Q: A phenylalanine wedged between two glutamates stands out in a loop of this target, a DUF6188 family protein from Thermocrispum. The binder is a 117-residue nanobody, and both chains are numbered sequentially, not by an antibody scheme.

The target sequence, possibly one domain of the protein, is: MDLGVAGQFIAEATGEFALVVRTDGGVEVRVESDFTVSGNRGTVTYSPDTITDSTVFNWLVGKRIIAAVVDDAGALTMTLADGTKISVPPDEEFEAWTLAGPGARKIVSMPGGELTVFSGDK

The starting nanobody is: QVQLQESGGGLVQPGGSLRLSCAASGSIFGISTMGWYRQAPGKQRELVAAITSSGRAHYADSVKGRFTISRDNAKNTVYLQMNSLKPEDTAVYYCTADPFLVSTRYWGQGTQVTVSS

Predicted starting complex, target first:
């Protein structure tokens, strides 16, 4: 599933027991489970439990999103123009990530990776 | 209108326990990550604990193993159970709500916790 955010820029990226990305297109992606950031800096896996500094992801601000797609298992991959990838596997117990957008758009990665989709426009 | 009301603060001896409560008014509780911050005199406000809308709890290292955050969705209330309290836990404790699609975090008035012999 394509999340429809390609071409948008990251306007805000914060980290307080989560990664929260807000785009210039009015979209928020909130990651509340383990995730991986890979690119020129190598690969780092983050656990939300270790993210207590709101500024740790400020370096993402201003980057352009090339793709944001969800596979059949419910794993999210967000690719940025600089080659950065943010990868979020599904979580067995919790909602791994949530997208909220204009027009009451909402997509939730349910426990086990199934998606619940709320569309303001069908 | 969203309002957050903390209670349960007070004076306690080192090693003691307190339970903070935060009741939320309005409809945002179920779509929010609920949290506790604290601010000691002359210090910056710091994140203590948070609990997601799905019930996943997170803690700062300084309180892990001593504090427990929980939520009761039927009562729109979040709790912070604070055990083995230390003088360095002395602060004003603030309840927060962080709903989806809102850049603004909502804050309570704060409740004073003082750990002193």
């Amino acid at each position: 599933m394509d999340l429809g955010v390609a071409g948008q820029f990251i306007a805000e990226a914060t980290g307080e027991f989560a990664l929260v990305v807000r785009t210039d297109g009015g979209v928020e992606v909130r990651v509340e489970s383990d995730f991986t950031v890979s690119g020129n800096r190598g690969t780092v896996t983050y656990s939300p439990d270790t993210i207590t500094d709101s500024t740790v992801f400020n370096w993402l601000v201003g980057k352009r999103i090339i793709a944001a797609v969800v596979d059949d298992a419910g794993a999210l991959t967000m690719t940025l123009a600089d080659g950065t990838k943010i990868s979020v596997p599904p979580d067995e117990e919790f909602e791994a990530w949530t997208l909220a957008g204009p027009g009451a758009r909402k997509i939730v990665s349910m426990p086990g990776g199934e998606l619940t989709v709320f569309s303001g426009d069908k | 209108q969203v309002q957050l009301q903390e209670s349960g603060g007070g004076l306690v001896q080192p090693g003691g326990s307190l339970r903070l409560s935060c009741a939320a008014s309005g409809s945002i509780f179920g779509i929010s990550t609920m949290g506790w911050y604290r601010q000691a005199p002359g210090k910056q406000r710091e994140l203590v604990a948070a609990i997601t809308s799905s019930g996943r709890a997170h803690y700062a290292d300084s309180v892990k193993g001593r504090f427990t955050i929980s939520r009761d969705n039927a009562k729109n209330t979040v709790y912070l159970q604070m055990n083995s309290l230390k003088p360095e836990d002395t602060a004003v404790y603030y309840c927060t709500a962080d709903p989806f699609l809102v850049s603004t975090r909502y804050w309570g008035q704060g409740t004073q916790v003082t750990v002193s012999s």

What kind of evidence is there?

A: Nothing is measured in a lab: structures are predicted, and every outcome is a computer model's judgment of the interface. Each variant is built on the best design so far, the template, and compared with it.

Q: What does L101M/R105Q do in the binder's CDR3?

A: The starting design has no reliable docking position, so neither Leu101 nor Arg105 has known partners. The variant underperforms in silico. It gives up a branched side chain and a positive charge, but its placement is also uncertain, leaving the cause open.

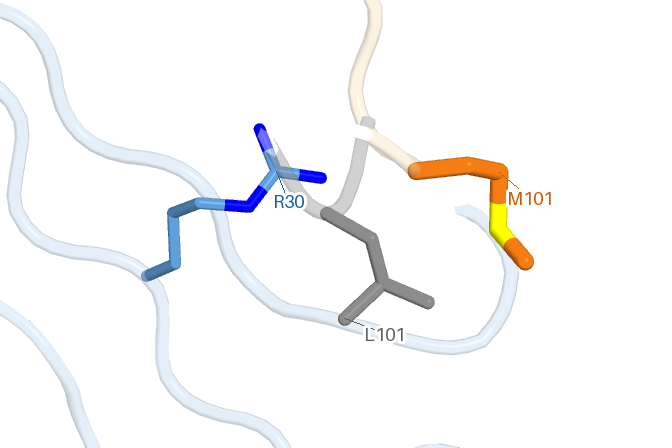
L101M is shown near target Arg30, with the old side chain gray, the new one orange and target residues blue. Throughout, dashed lines are the polar contacts of just the one model drawn; the text counts only contacts that most of the models share.

Q: And R56N/F100N, putting asparagine in both CDR2 and CDR3?

A: Contacts for binder Arg56 and Phe100 are unknown at this stage. In silico, the pair underperforms. With no dependable model of the complex, the lost charge and the lost ring cannot be weighed separately.

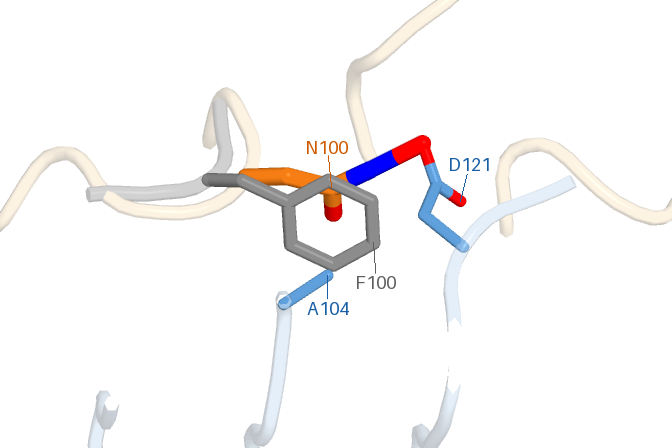
F100N is shown with target Ala104 and Asp121.

Q: What about S53R/R56N, which relocates an arginine within CDR2?

A: Neither Ser53 nor Arg56 has an assignable partner. This variant underperforms the template and remains unplaced. Net charge is preserved, so that alone is probably not what matters.

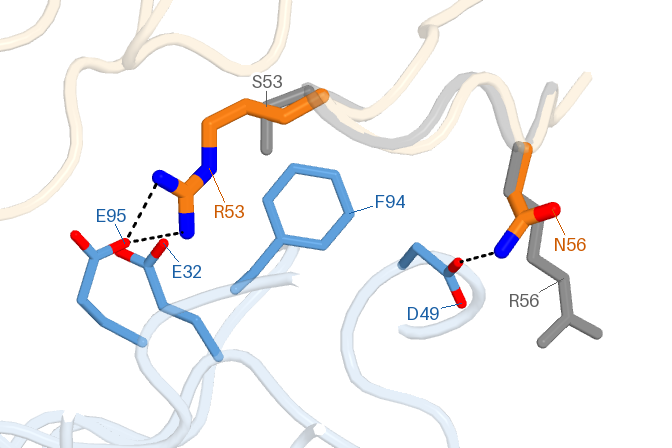
S53R/R56N is shown with target Glu32, Asp49, Phe94 and Glu95.

Q: How does T33A/R56Y fare?

A: What Thr33 in CDR1 and Arg56 touch is unsettled. Together the replacements underperform in silico. A small hydroxyl-bearing side chain is trimmed and a charged one turns aromatic, but no trustworthy contacts show which matters.

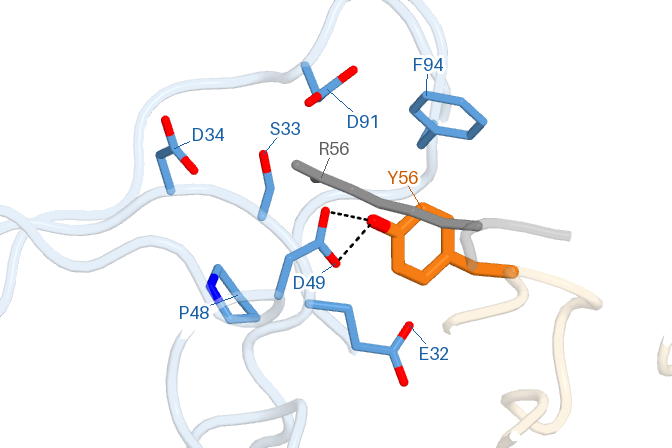
R56Y is shown with target Glu32, Asp34, Asp91 and Phe94.

Q: What if R56G removes that side chain altogether?

A: Arg56 still has no defined contacts, and glycine underperforms it. Since this replacement comes alone, it suggests that the arginine contributes something, or that extra loop flexibility is costly.

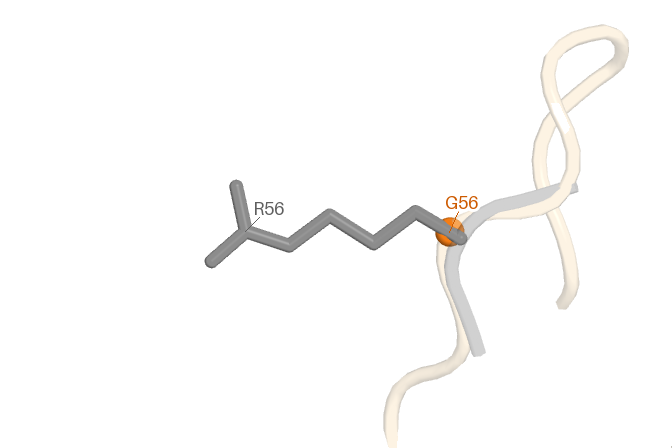
R56G is shown with no target residue near enough to draw.

Q: And A57V, next door in CDR2?

A: Ala57 has no known partner. Valine underperforms in silico, and the docking stays too uncertain to say why a branched side chain is less welcome.

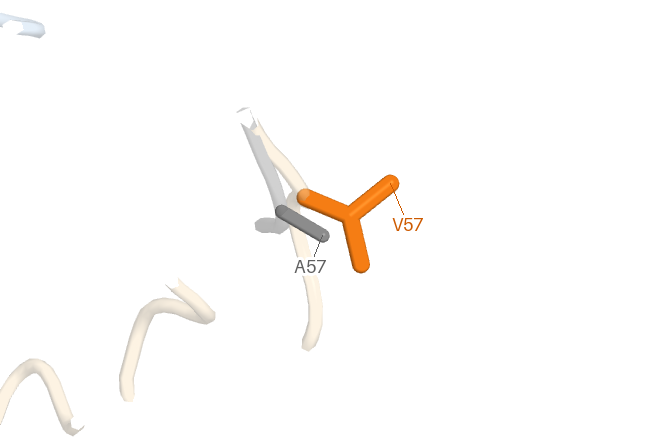
A57V is shown without any target residue in drawing range.

Q: What happens with V102P/S103F in CDR3?

A: The surroundings of Val102 and Ser103 are unresolved. The variant underperforms, again without a credible placement. Proline restricts the backbone and removes its amide hydrogen, while phenylalanine adds bulk, and either could be responsible.

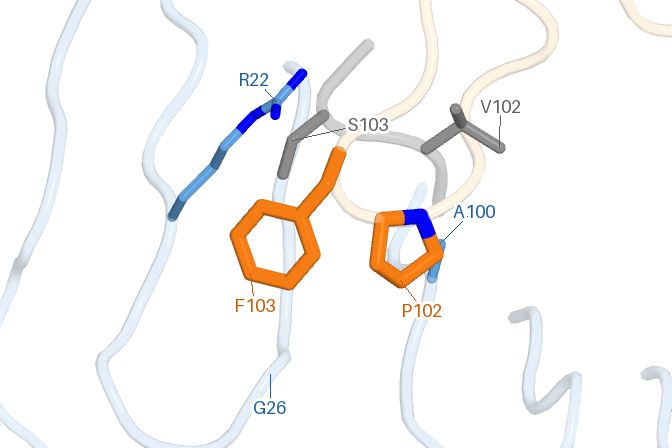
V102P/S103F is shown with target Arg22, Gly26 and Ala100.

Q: How about F100S?

A: Binder Phe100 cannot yet be matched to any target residue. Serine underperforms it in silico. Losing nonpolar surface is a plausible cause, though there are no firm contacts to confirm it.

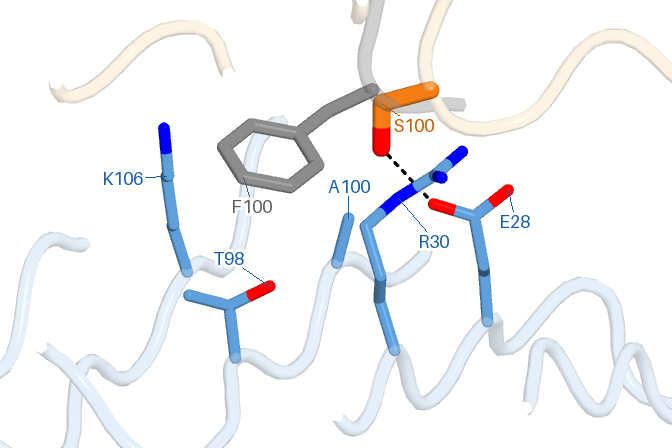
F100S is shown with target Arg30, Thr98, Ala100 and Lys106.

Q: What does a negative charge do, with S103E?

A: Ser103 has no established partner, and the glutamate variant underperforms. The target is acidic overall, so repulsion is conceivable, but the complex is too poorly defined to tell.

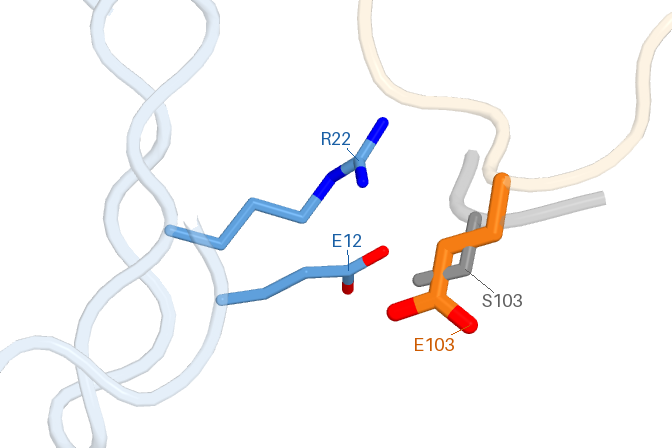
S103E is shown with target Glu12 and Arg22.

Q: And a positive charge, with F100R?

A: Phe100's neighbors remain unknown. In silico, arginine underperforms the ring and yields no convincing placement. Simply adding positive charge against an acidic protein appears insufficient.

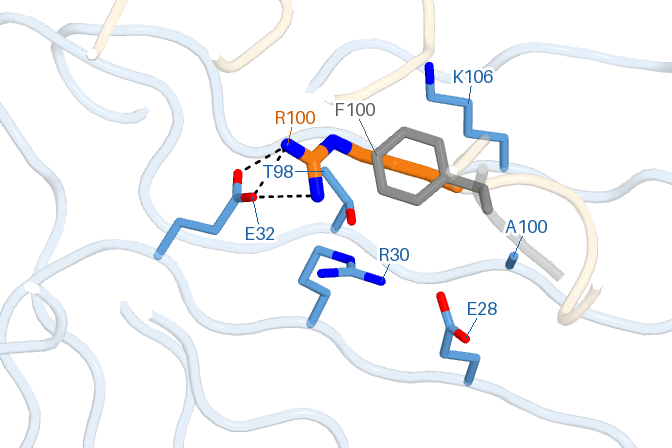
F100R is shown with target Glu28, Arg30, Glu32 and Lys106.

Q: What about F100Y, which keeps the ring?

A: It adds just a hydroxyl to a residue whose contacts are undetermined. Tyrosine underperforms too, and the docking is still unreliable. The position may dislike polar groups. The starting design remains the template.

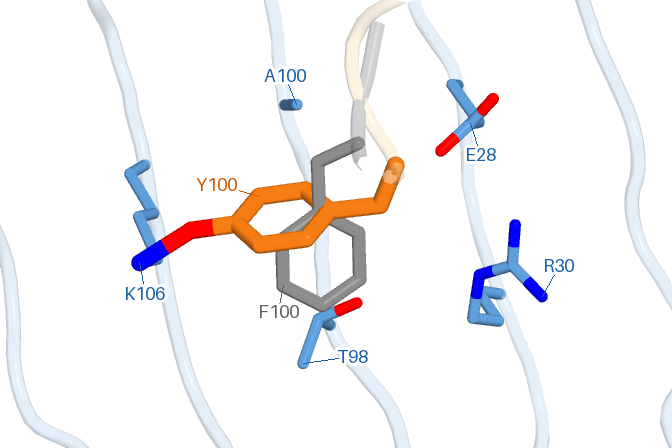
F100Y is shown with target Glu28, Arg30, Thr98 and Lys106.

Q: What does H58N do in CDR2?

A: His58 has no identifiable partner. Asparagine outperforms it in silico by a wide margin, and the nanobody now settles into a well-defined position. Asn58 rests against target Phe17, Pro48 and Asp49 and hydrogen-bonds to the Asp49 backbone. The compact amide probably fits this spot better than the histidine ring. This variant becomes the template.

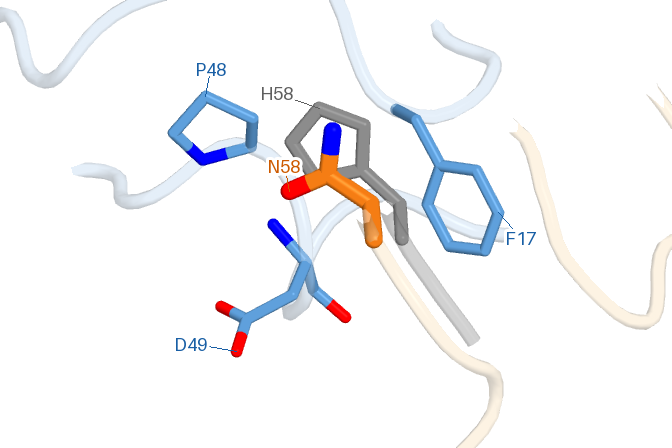
H58N is shown with target Phe17, Pro48 and Asp49.

Q: How does S54A/R56V fare in the same loop?

A: Binder Ser54 lies against target Phe94, the phenylalanine between glutamates, and against Glu95, whose backbone it hydrogen-bonds. Binder Arg56 forms salt bridges with Asp34 and Asp91, hydrogen-bonds to Ser33, and leans on Pro48 and Phe94.

The variant underperforms heavily, and the defined placement disappears. Alanine and valine side chains offer neither hydrogen bonds nor charge, which likely explains the loss, though their shares cannot be separated.

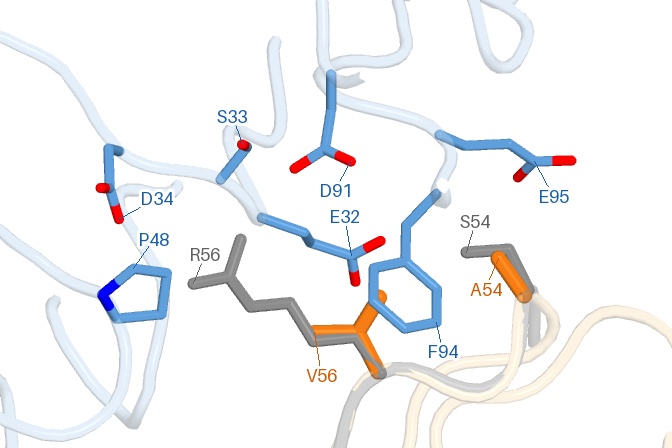
S54A/R56V is shown with target Ser33, Asp34, Asp91, Phe94 and Glu95.

Q: What about S53T/F100W?

A: Binder Ser53 only grazes target Glu95, while binder Phe100 sits against target Thr98, Leu99, Ala100 and Lys106. The pair outperforms the template in silico.

Thr53 hydrogen-bonds to Glu95, and Trp100 lies against Arg30, Thr98 and Lys106. Binder Leu101 also gains a backbone hydrogen bond to Glu28 and contact with target Gly101. Threonine may hold its hydroxyl in a better orientation, and tryptophan may reseat CDR3, but neither can be credited alone. Both carry forward.

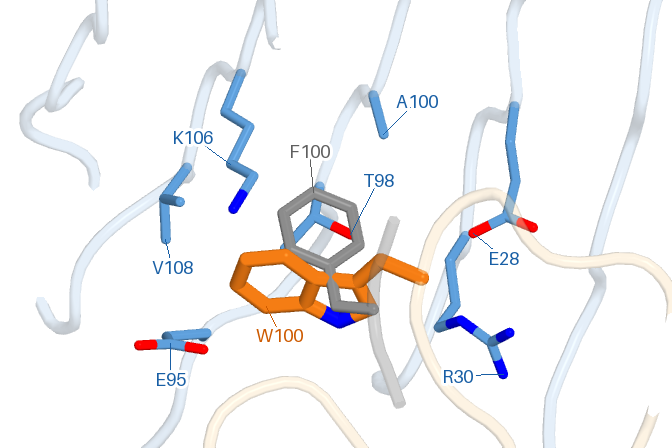
F100W is shown with target Glu28, Arg30, Thr98 and Lys106.

Q: And T33N/S103R?

A: Binder Thr33 hydrogen-bonds to target Glu32, and binder Ser103 lightly brushes Glu12 and Arg22. In silico, this variant underperforms by a large margin.

Asn33 keeps the bond to Glu32, but Arg103 brings its positive charge close to target Arg22, and Leu101 loses its hold on Glu28 and Gly101. Repulsion or crowding may be displacing CDR3, although the replacement at 33 could contribute. With both an acid and a base nearby, position 103 may suit neither charge, which would also fit the S103E result.

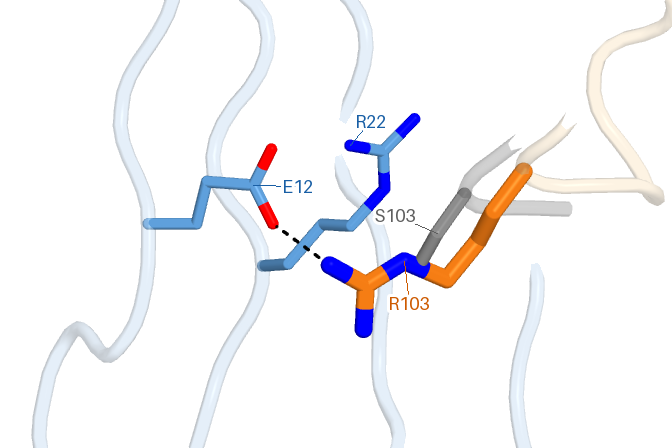
S103R is shown with target Glu12 and Arg22.

Q: What happens with W100L?

A: Binder Trp100 touches target Arg30, Thr98 and Lys106. Leucine outperforms it in silico, giving a new template.

Leu100 contacts Arg30, Thr98 and target Ala100, and the backbones of binder Asp98 and Pro99 gain hydrogen bonds to Arg30. A smaller nonpolar side chain probably lets the loop settle closer to the target's strands. Smallness alone seems unlikely to be the reason, since serine underperforms at this position in the starting design.

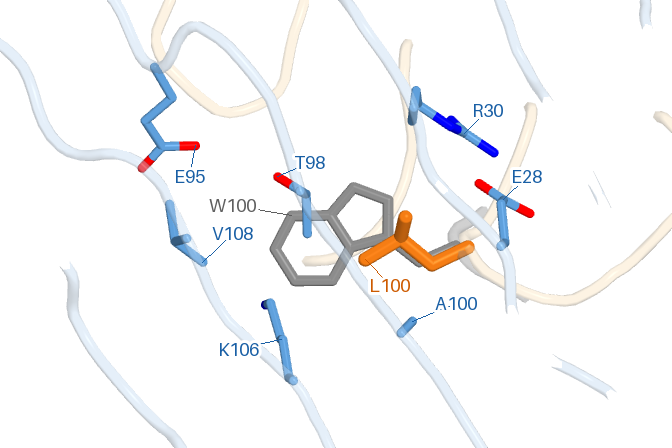
W100L is shown with target Arg30, Thr98, Ala100 and Lys106.

Q: What does A50L do in CDR2?

A: Binder Ala50 rests on target Phe17. Leucine performs about level with it in silico, so the template keeps alanine.

Leu50 reaches Glu16 as well as Phe17, and binder Thr33 gains a hydrogen bond to Arg30, but Ser103 loses one it makes to Glu12 in the template. The gains and the loss may cancel.

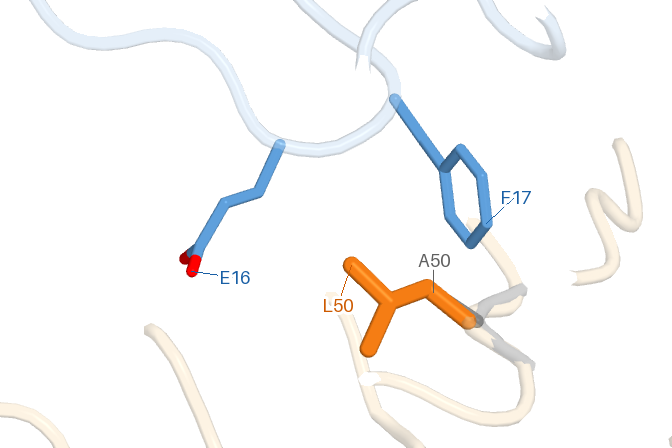
A50L is shown with target Glu16 and Phe17.

Q: How about R105Y in CDR3?

A: Binder Arg105 forms a salt bridge with target Glu16. Tyrosine underperforms severely, and the complex can no longer be modelled with confidence. A neutral ring cannot replace that charge pairing, which probably helps anchor the loop. The earlier variant containing R105Q is consistent with this.

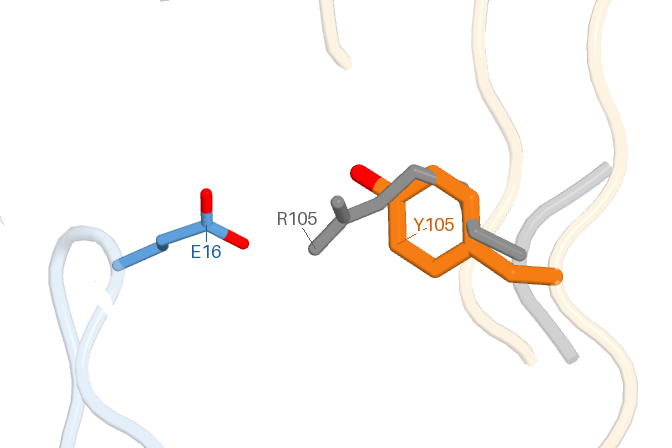
R105Y is shown with target Glu16.

Q: And R56W?

A: Binder Arg56 pairs with target Asp34 and Asp91, hydrogen-bonds to Ser33 and the Glu32 backbone, and lies against Pro48 and Phe94. The tryptophan variant underperforms drastically in silico, with no reliable placement left.

An indole offers packing surface, but it lacks arginine's charge and spread of hydrogen-bond donors. Asparagine, tyrosine, glycine and valine lack them too, and every variant carrying one of those at 56 also underperforms. The acidic patch appears to need a positive partner.

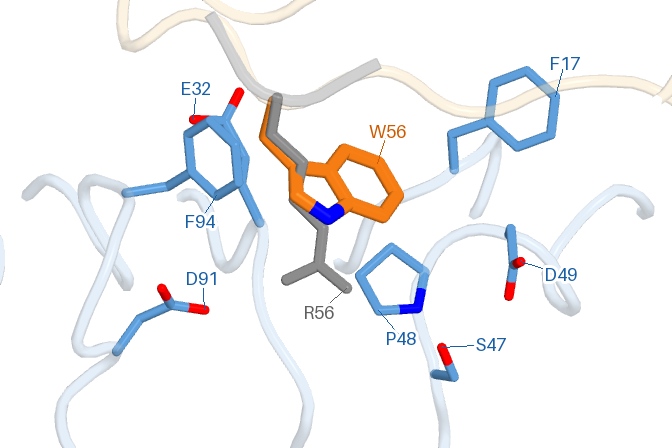
R56W is shown with target Glu32, Pro48, Asp91 and Phe94.

Q: Which design comes out best overall?

A: The one carrying S53T/H58N/F100L. It far outperforms the start in silico and has a confidently predicted interface, though whether it really binds is unknown.

Its sequence is: QVQLQESGGGLVQPGGSLRLSCAASGSIFGISTMGWYRQAPGKQRELVAAITTSGRANYADSVKGRFTISRDNAKNTVYLQMNSLKPEDTAVYYCTADPLLVSTRYWGQGTQVTVSS

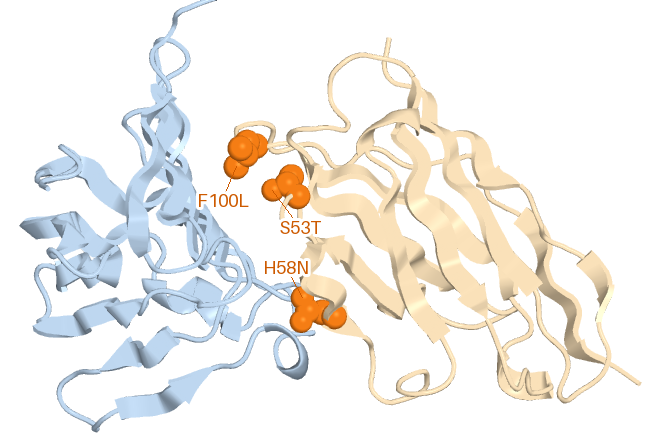
The whole final complex is shown with the target pale blue, the binder pale orange and the side chains that differ from the start as orange spheres.

Q: What does this target want from a binder?

A: The predictions favor positive charges placed precisely against its acids: binder Arg56 at target Asp34 and Asp91, and Arg105 at Glu16. In the framework, Lys64 pairs with Asp49, Tyr37 hydrogen-bonds to Glu16 and Leu47 covers Glu16 and Phe17, though no variant tests these.

They also favor compact polar side chains. Asn58, beside target Phe17, Pro48 and Asp49, brings the largest gain. Thr53 and Ser54 hydrogen-bond to Glu95, Thr33 to Glu32, and Ser103 to Glu12, although their individual worth is less certain.

At binder position 100, the preference is for a medium-sized nonpolar residue such as leucine, with the surrounding CDR3 backbone able to hydrogen-bond to target Arg22, Glu28 and Arg30. Position 50 accepts alanine or leucine.

The predictions argue against removing either arginine, returning histidine to 58, putting serine, asparagine, arginine or tyrosine at 100, or placing a charge at 103, between the target's Glu12 and Arg22.